# Substitutions in a minibinder against a Caulobacteraceae head-tail adaptor protein

The surface this binder covers on the Caulobacteraceae head-tail adaptor protein is a patch of beta strands bordered by loops and a little helix. It presents a tryptophan, several charged side chains and exposed backbone groups.

Target sequence: MPGAGDLCDRITFEARGEDANGDPLGPWAPQFTVWAQMVWLRGSEAALQQRLEGRQPVAIVVRTSSQTRGITTAWRAVNARNAEQRFNITAVSAAKEPGLIDVLATMGGATG

Starting binder, 85 residues: SDELAAALREAGYDVEDGNLESYVDAVEQQPIEDPAARKKVRALIEKKLAEPGISEEDRDLLREMLGNLDSNDRYDAREARRAAQ

Folding the sequences together gives this model.
Amino acid sequence: MPGAGDLCDRITFEARGEDANGDPLGPWAPQFTVWAQMVWLRGSEAALQQRLEGRQPVAIVVRTSSQTRGITTAWRAVNARNAEQRFNITAVSAAKEPGLIDVLATMGGATG
Amino acid sequence: SDELAAALREAGYDVEDGNLESYVDAVEQQPIEDPAARKKVRALIEKKLAEPGISEEDRDLLREMLGNLDSNDRYDAREARRAAQ
Repeated sequence: MPGAGDLCDRITFEARGEDANGDPLGPWAPQFTVWAQMVWLRGSEAALQQRLEGRQPVAIVVRTSSQTRGITTAWRAVNARNAEQRFNITAVSAAKEPGLIDVLATMGGATG
Repeated sequence: SDELAAALREAGYDVEDGNLESYVDAVEQQPIEDPAARKKVRALIEKKLAEPGISEEDRDLLREMLGNLDSNDRYDAREARRAAQ
């Protein structure tokens, strides 16, 4: 049974700059790659609705650190093992387990 | 005289003595691929954790490194099982 400490996936978080209006500017730049747990969300009514709309909701669980505290919803996540899996970050919150962050994201939507 | 930093330099990391947070970041961003090097680094971390008088901040960083090494070991085991199928 996977626990919150079973962080065996590799996820790269990427950011990009903004112009004077706050719109994205330039290419995605990798910020760091960390161990993460990918949780593919399937069981809630909201998750089912997103999947019917062609989006795959996920939770990406990472350890809290000086690096991961910098993640924002303007960033994206990329599976370091499969660069075709790119995730638009929709929320960042503390996980129930102390020392972990939940990064909520979708695959199949706009990446930012 | 920092044995952990020396072992990390042997493993190819560009680290300086006494900067424990940088060791944690470096190993997480580029995991140690050689299992023997990982085992040596683990032993040195456990040795440091056993030293009296280490700060709670340093203890937490060393435990974070152990967690990263555990994640790496589990990842390698998963990949080895997949490759054998």

All structures and outcomes here come from computational prediction, and none has been confirmed by experiment.

The binder's helix 2 and the following loop lie against target Arg10 and the stretch from Phe32 to Trp35. Helix 4 meets target Trp35, Arg63, Arg81 and residues near the N-terminus. Each design is compared with its parent, the best design so far.

## Design 1: Q29T

The predicted effect of Q29T is reduced target engagement, so Gln29 stays. This helix 2 residue rests against target Phe32 and hydrogen-bonds through its backbone to target Arg10. Threonine is shorter and less comfortable in a helix, which may matter, but the variant has no reliable pose to check.

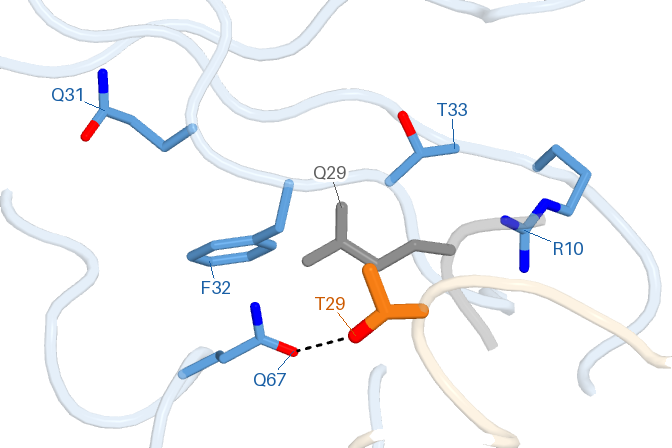
Q29T near target Arg10, Phe32 and Thr33, with the old side chain gray, the new one orange and target residues blue. Only one of the repeated predictions is pictured each time, with dashes for its possible hydrogen bonds; some don't hold up in repeat predictions, and the text doesn't count them.

## Design 2: N72D

With N72D, the binder is predicted to grip the target far worse, and the parent stands. Asn72 in helix 4 lies against target Trp35. The variant cannot be placed confidently, but aspartate has nearly the same shape, so the likely problem is a charge beside the indole ring.

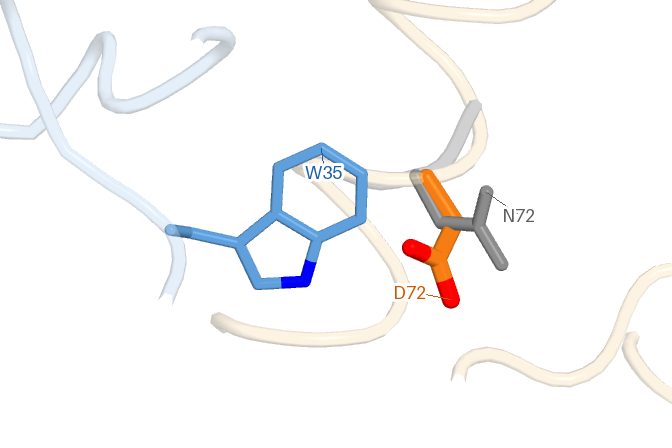
N72D overlaid on the parent's pose, beside target Trp35.

## Design 3: R74K

According to the structural model, R74K increases binding, and it is carried forward. Arg74 in helix 4 forms a salt bridge with target Asp6 and touches Cys8. Lysine gives up the bridge, keeps Cys8, and settles against target Gly5, hydrogen-bonding to its backbone. The smaller charged group may fit this loop better.

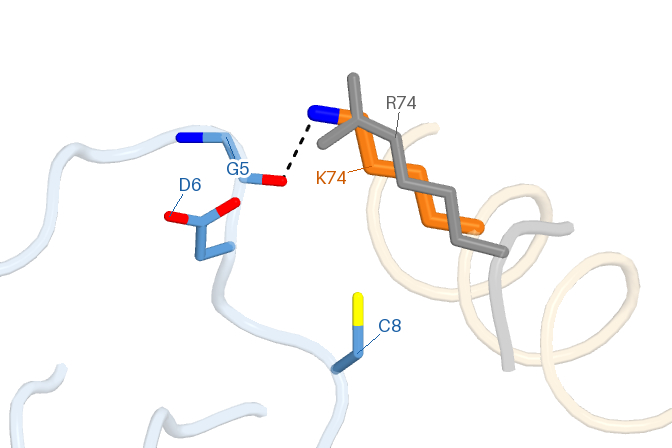
R74K beside target Gly5, Asp6 and Cys8.

## Design 4: D25K and Q29D

Together, D25K and Q29D appear to improve predicted binding, and both enter the parent. Binder position 25 in helix 2 only grazes target Gln67 before and after. Gln29 here hydrogen-bonds with target Arg10 and the Thr33 backbone, whereas Asp29 hardly reaches either. The contacts do not explain the gain, and neither substitution can be credited alone.

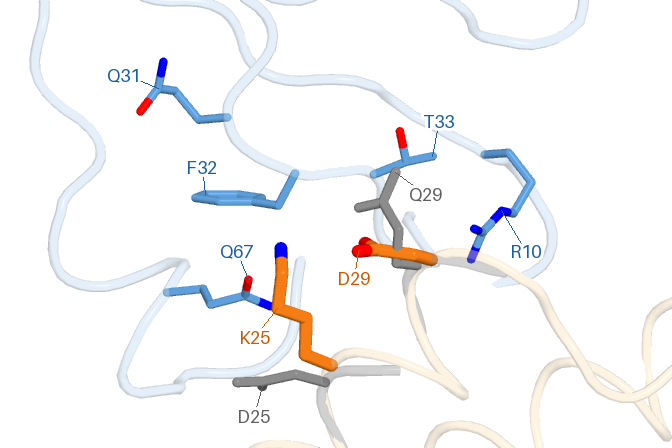
D25K and Q29D with target Arg10, Phe32, Thr33 and Gln67.

## Design 5: K74Q

Predicted target engagement with K74Q is comparable to the parent's, and Lys74 stays. In this parent's model, the lysine only brushes target Gly5 and Cys8, while glutamine rests on Gly5. A positive charge therefore seems dispensable here.

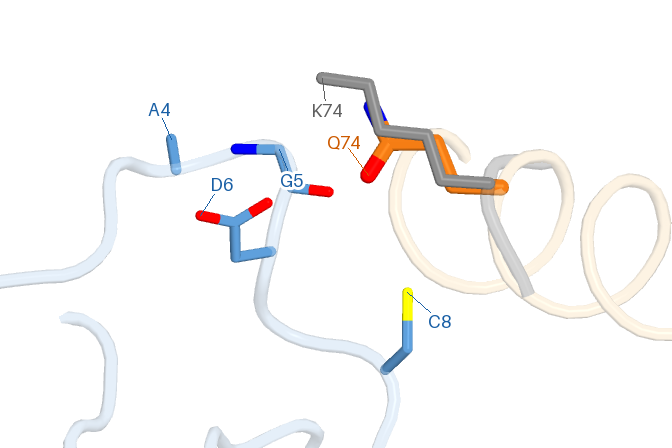
K74Q near target Ala4, Gly5, Asp6 and Cys8.

## Design 6: P31V and K74E

With P31V and K74E, the modelled grip is far worse, so neither is kept. The binder's loop residue Pro31 touches target Arg10 and Trp35, but valine retains only Arg10. Glu74 lies against target Gly5 and Cys8, and binder Asp70 and Ser71 gain contact with target Ala4. The cause could be losing proline's rigidity and Trp35 contact, putting an acid near target Asp6, or both.

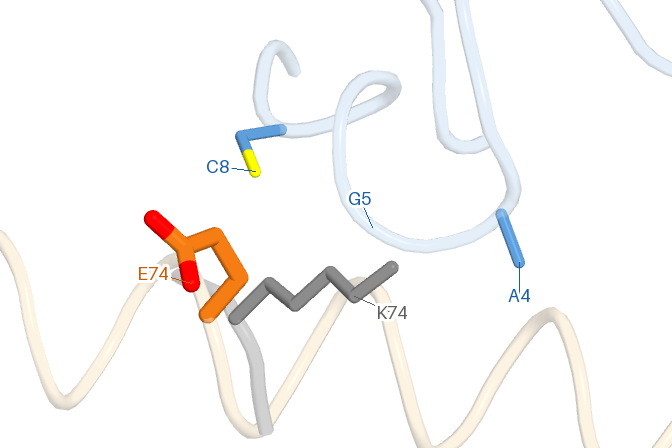
K74E beside target Ala4, Gly5 and Cys8.

## Design 7: Y75Q

According to the model, Y75Q greatly decreases binding, and it is dropped. Tyr75 in helix 4 sits against target Trp35 and Arg81, both good partners for an aromatic ring. Glutamine probably cannot replace that broad surface, though no dependable pose emerges.

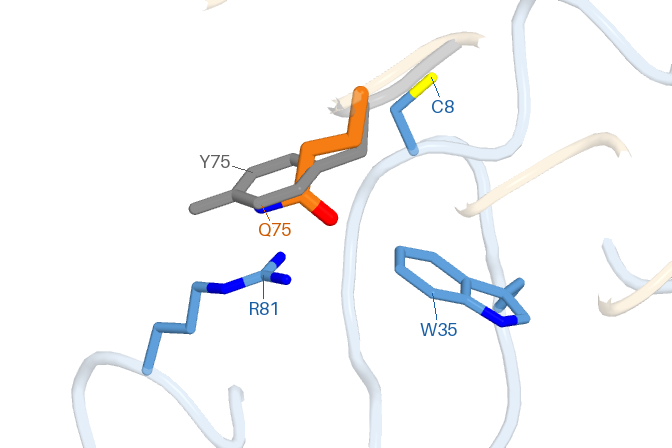
Y75Q overlaid on the parent's pose, with target Cys8, Trp35 and Arg81.

## Design 8: I45A

I45A appears to improve computed binding, and it joins the parent. Neither isoleucine nor alanine at this helix 3 position makes lasting contact with the target. Alanine favors helices and might alter the binder's own packing, but the contacts offer no explanation.

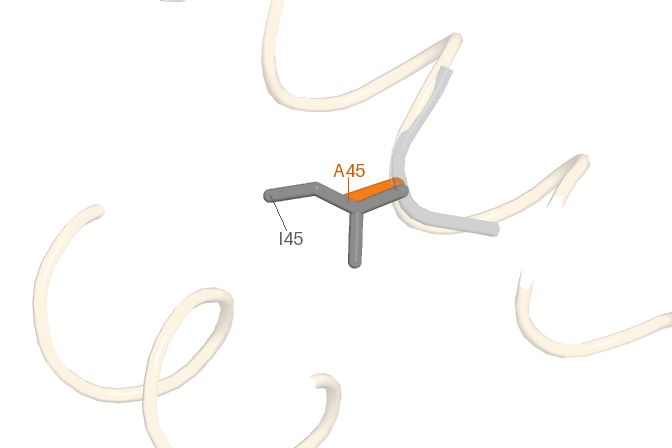
I45A, with no target residue close enough to be drawn.

## Design 9: E28S

E28S leaves predicted engagement about level, so Glu28 remains. In helix 2, glutamate touches target Val34 and hydrogen-bonds to the Trp35 backbone. Serine bonds to the target's Thr33 backbone instead and keeps the main-chain bond to Arg10.

Elsewhere, binder Asp29 and Asn68 gain hydrogen bonds to target Thr33 and Trp35, and binder Tyr75 reaches target Cys8. Binder Lys74 and Arg78 lose their bonds to the target backbone, so gains and losses may cancel.

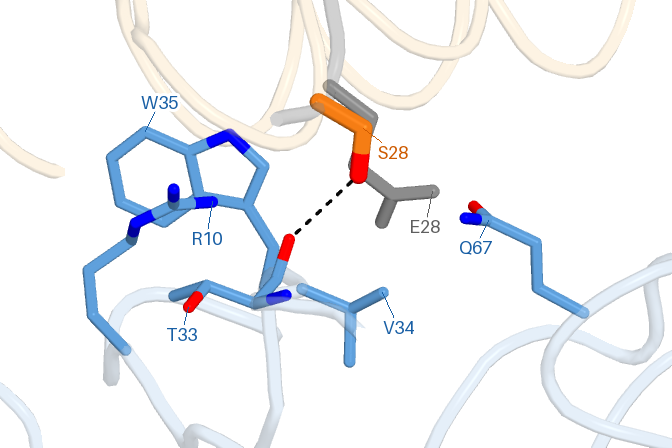
E28S with target Arg10, Thr33, Val34 and Trp35.

## Design 10: K25R

With K25R, the binder is expected to grip about the same, and lysine is retained. Lys25 now rests against target Gln67. Arginine adds a hydrogen bond to that residue, but binder Glu28 loses its bond to the target's Trp35 backbone, possibly offsetting it.

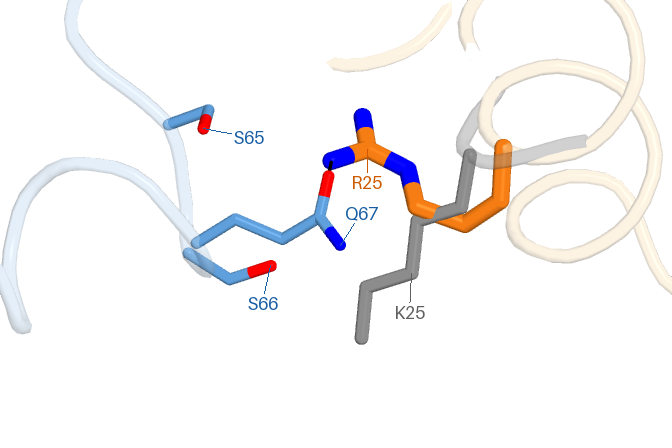
K25R near target Ser65, Ser66 and Gln67.

## Design 11: Y75N

The model indicates that Y75N sharply decreases binding, leaving the parent unchanged. Here Tyr75 hydrogen-bonds to target Arg81 as well as lying against it and Trp35. The variant's placement is uncertain, but asparagine is probably too small to span them.

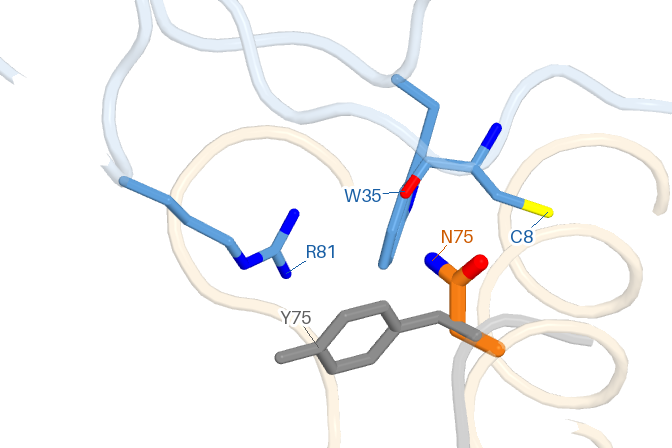
Y75N overlaid on the parent's pose, near target Cys8, Trp35 and Arg81.

## Design 12: Y75E

Y75E appears to impair predicted binding severely and is discarded. Glutamate could in principle pair with target Arg81, yet no trustworthy pose results. Complementary charge seems a poor substitute for the ring's contact with target Trp35 and Arg81.

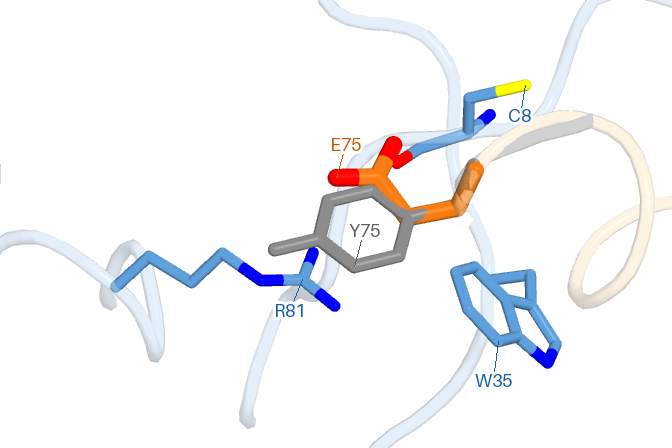
Y75E overlaid on the parent's pose, beside target Cys8, Trp35 and Arg81.

## Design 13: E21S

Modelled engagement with E21S is comparable to the parent's, and the substitution is not adopted. Glu21 in helix 2 hydrogen-bonds to target Ser66, while serine makes no persistent contact. That bond seems to add little, as is common where water competes for polar groups.

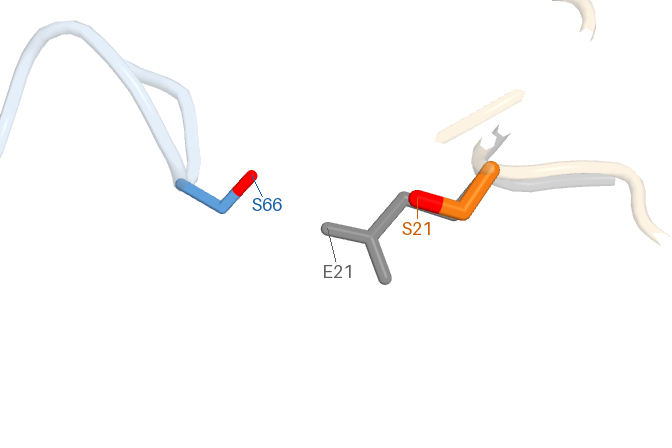
E21S near target Ser66.

## Design 14: K25S

With K25S, the predicted grip is worse, so Lys25 stays. Lysine lies against target Gln67, which serine scarcely reaches. Since arginine does about as well as lysine, length, positive charge or both probably help here.

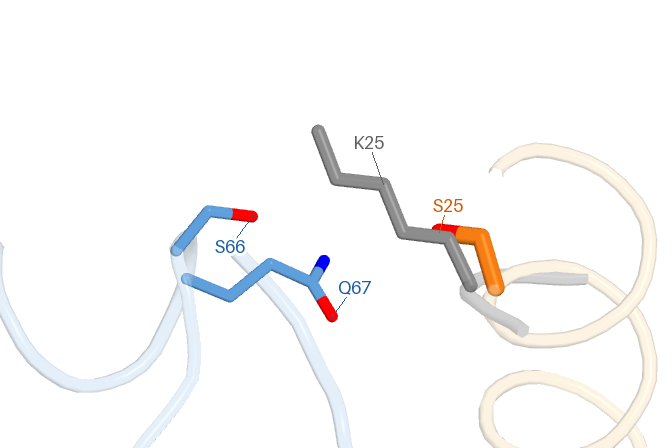
K25S near target Ser66 and Gln67.

## Design 15: K25F, S71D and R78K

According to the model, combining K25F, S71D and R78K greatly decreases binding, and none is kept. Phe25 still touches target Gln67. In helix 4, Ser71 hydrogen-bonds to target Arg63 and the Leu7 backbone. Aspartate stays against Trp35 and forms a salt bridge with Arg63, but loses the Leu7 bond. Lys78 touches target Cys8 without arginine's bond to that backbone or its salt bridge to target Asp9.

Binder Glu28 and Asn68 also lose contacts with target Trp35, and binder Glu21 lets go of target Ser66. New contacts with target Gln67 and Cys8 apparently do not compensate. The changes at binder positions 71 and 78 are plausible causes, but neither is isolated.

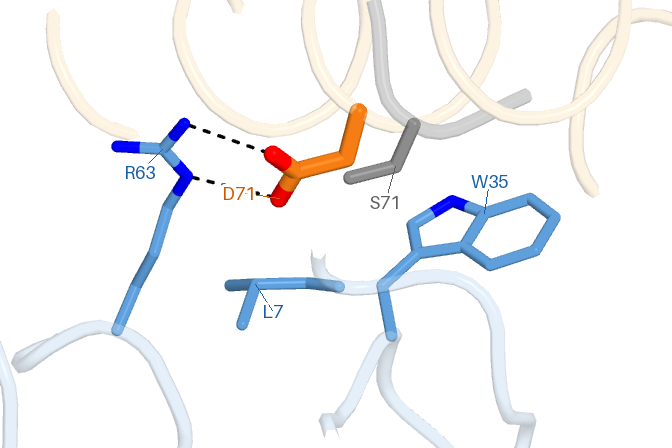
S71D with target Leu7, Trp35 and Arg63.

## Design 16: E21D, D29S and N72Q

E21D, D29S and N72Q together appear to improve modelled binding, and all are carried forward. Asp21 loses the hydrogen bond to target Ser66. Ser29 keeps the backbone bond to target Arg10 that Asp29 makes in this parent, and Gln72 rests on target Trp35 as asparagine does. These contacts reveal neither why the combination helps nor which substitution matters.

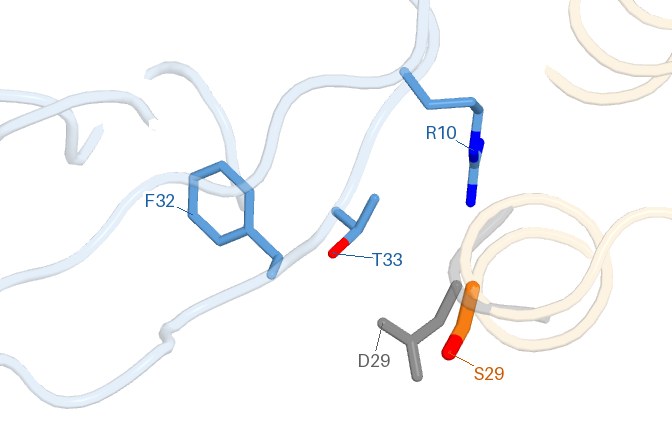
D29S near target Arg10, Phe32 and Thr33.

## Design 17: G67S

The computed effect of G67S is reduced engagement, so glycine stays. Gly67 in helix 4 hydrogen-bonds through its backbone to target Arg63. Serine touches that arginine but loses the bond, suggesting that even a small side chain obstructs its approach.

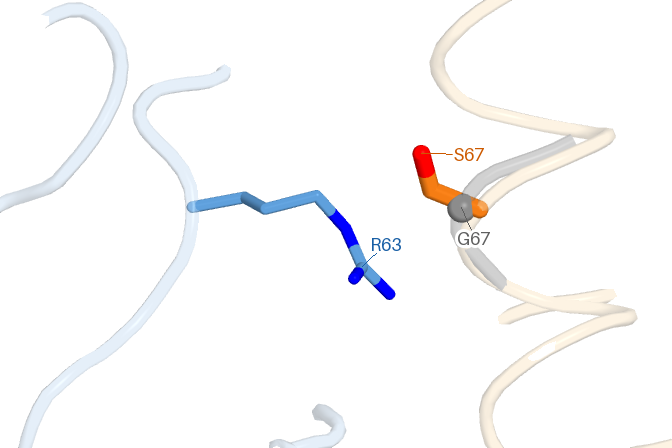
G67S beside target Arg63.

## Design 18: E28H and Y75F

With E28H and Y75F, the binder is predicted to grip far worse, and the parent stands. Histidine may disturb Glu28's fit against target Arg10, Val34 and Trp35. Phenylalanine keeps the ring that meets target Trp35 and Arg81 but lacks the hydroxyl. No reliable pose is available, and either substitution could be responsible.

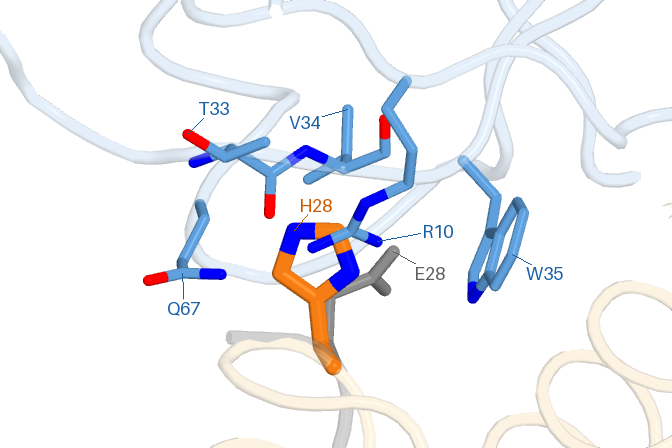
E28H overlaid on the parent's pose, with target Arg10, Val34 and Trp35.

## Design 19: S71R and K74A

According to the model, S71R with K74A strongly decreases binding, and both are dropped. Arginine may be too bulky for Ser71's place among target Leu7, Trp35 and Arg63, while alanine cannot make Lys74's bond to the target's Gly5 backbone. The pose is uncertain, and the effects cannot be separated.

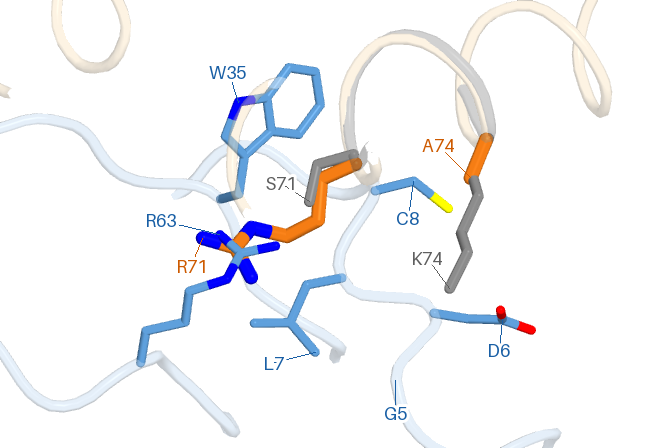
S71R and K74A overlaid on the parent's pose, with target Gly5, Leu7, Trp35 and Arg63.

## The best design

Design 16 ranks highest, with predicted binding far better than the start's. Relative to the starting binder, it carries E21D, D25K, Q29S, I45A, N72Q and R74K.

Final sequence: SDELAAALREAGYDVEDGNLDSYVKAVESQPIEDPAARKKVRALAEKKLAEPGISEEDRDLLREMLGNLDSQDKYDAREARRAAQ

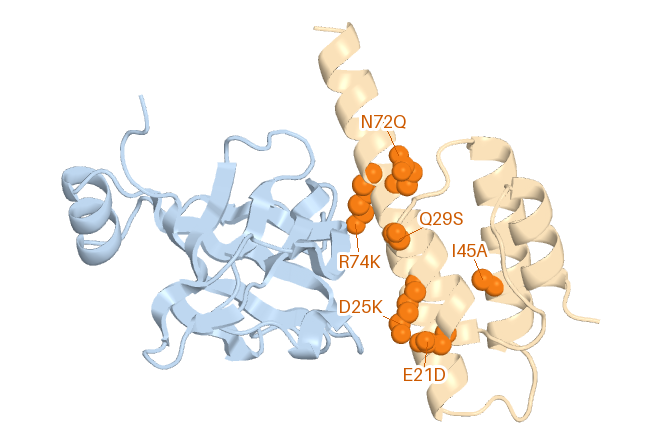
The final complex, with the target pale blue, the binder pale orange and side chains that differ from the start as orange spheres.

## What this target wants from a binder

The predictions favor surrounding target Trp35 with binder Pro31, Asn68, Ser71, Gln72 and Tyr75. The clearest preferences are tyrosine at 75, where glutamine, asparagine and glutamate all do far worse, and a neutral amide over aspartate at 72.

Around that center, they favor glycine at binder position 67, which leaves its backbone open to target Arg63. The binder's small Ser71, bonded to target Leu7 and Arg63, and its Arg78, reaching target Cys8 and Asp9, also look worth keeping. As with Pro31, however, these are changed only in combinations.

On helix 2, the predictions favor a long, positive side chain at 25 against target Gln67, with backbone bonds from binder positions 28 and 29 to target Arg10. Glutamate or serine serves at 28. Serine at 29 is part of the best combination, whereas threonine does worse than glutamine. Elsewhere in the binder, position 21 is tolerant, 74 suits lysine or glutamine, and alanine outperforms isoleucine at 45, away from the interface.

The changes to avoid, on these predictions, are removing the ring at binder position 75, adding a side chain at 67, and placing acidic groups against the indole of target Trp35.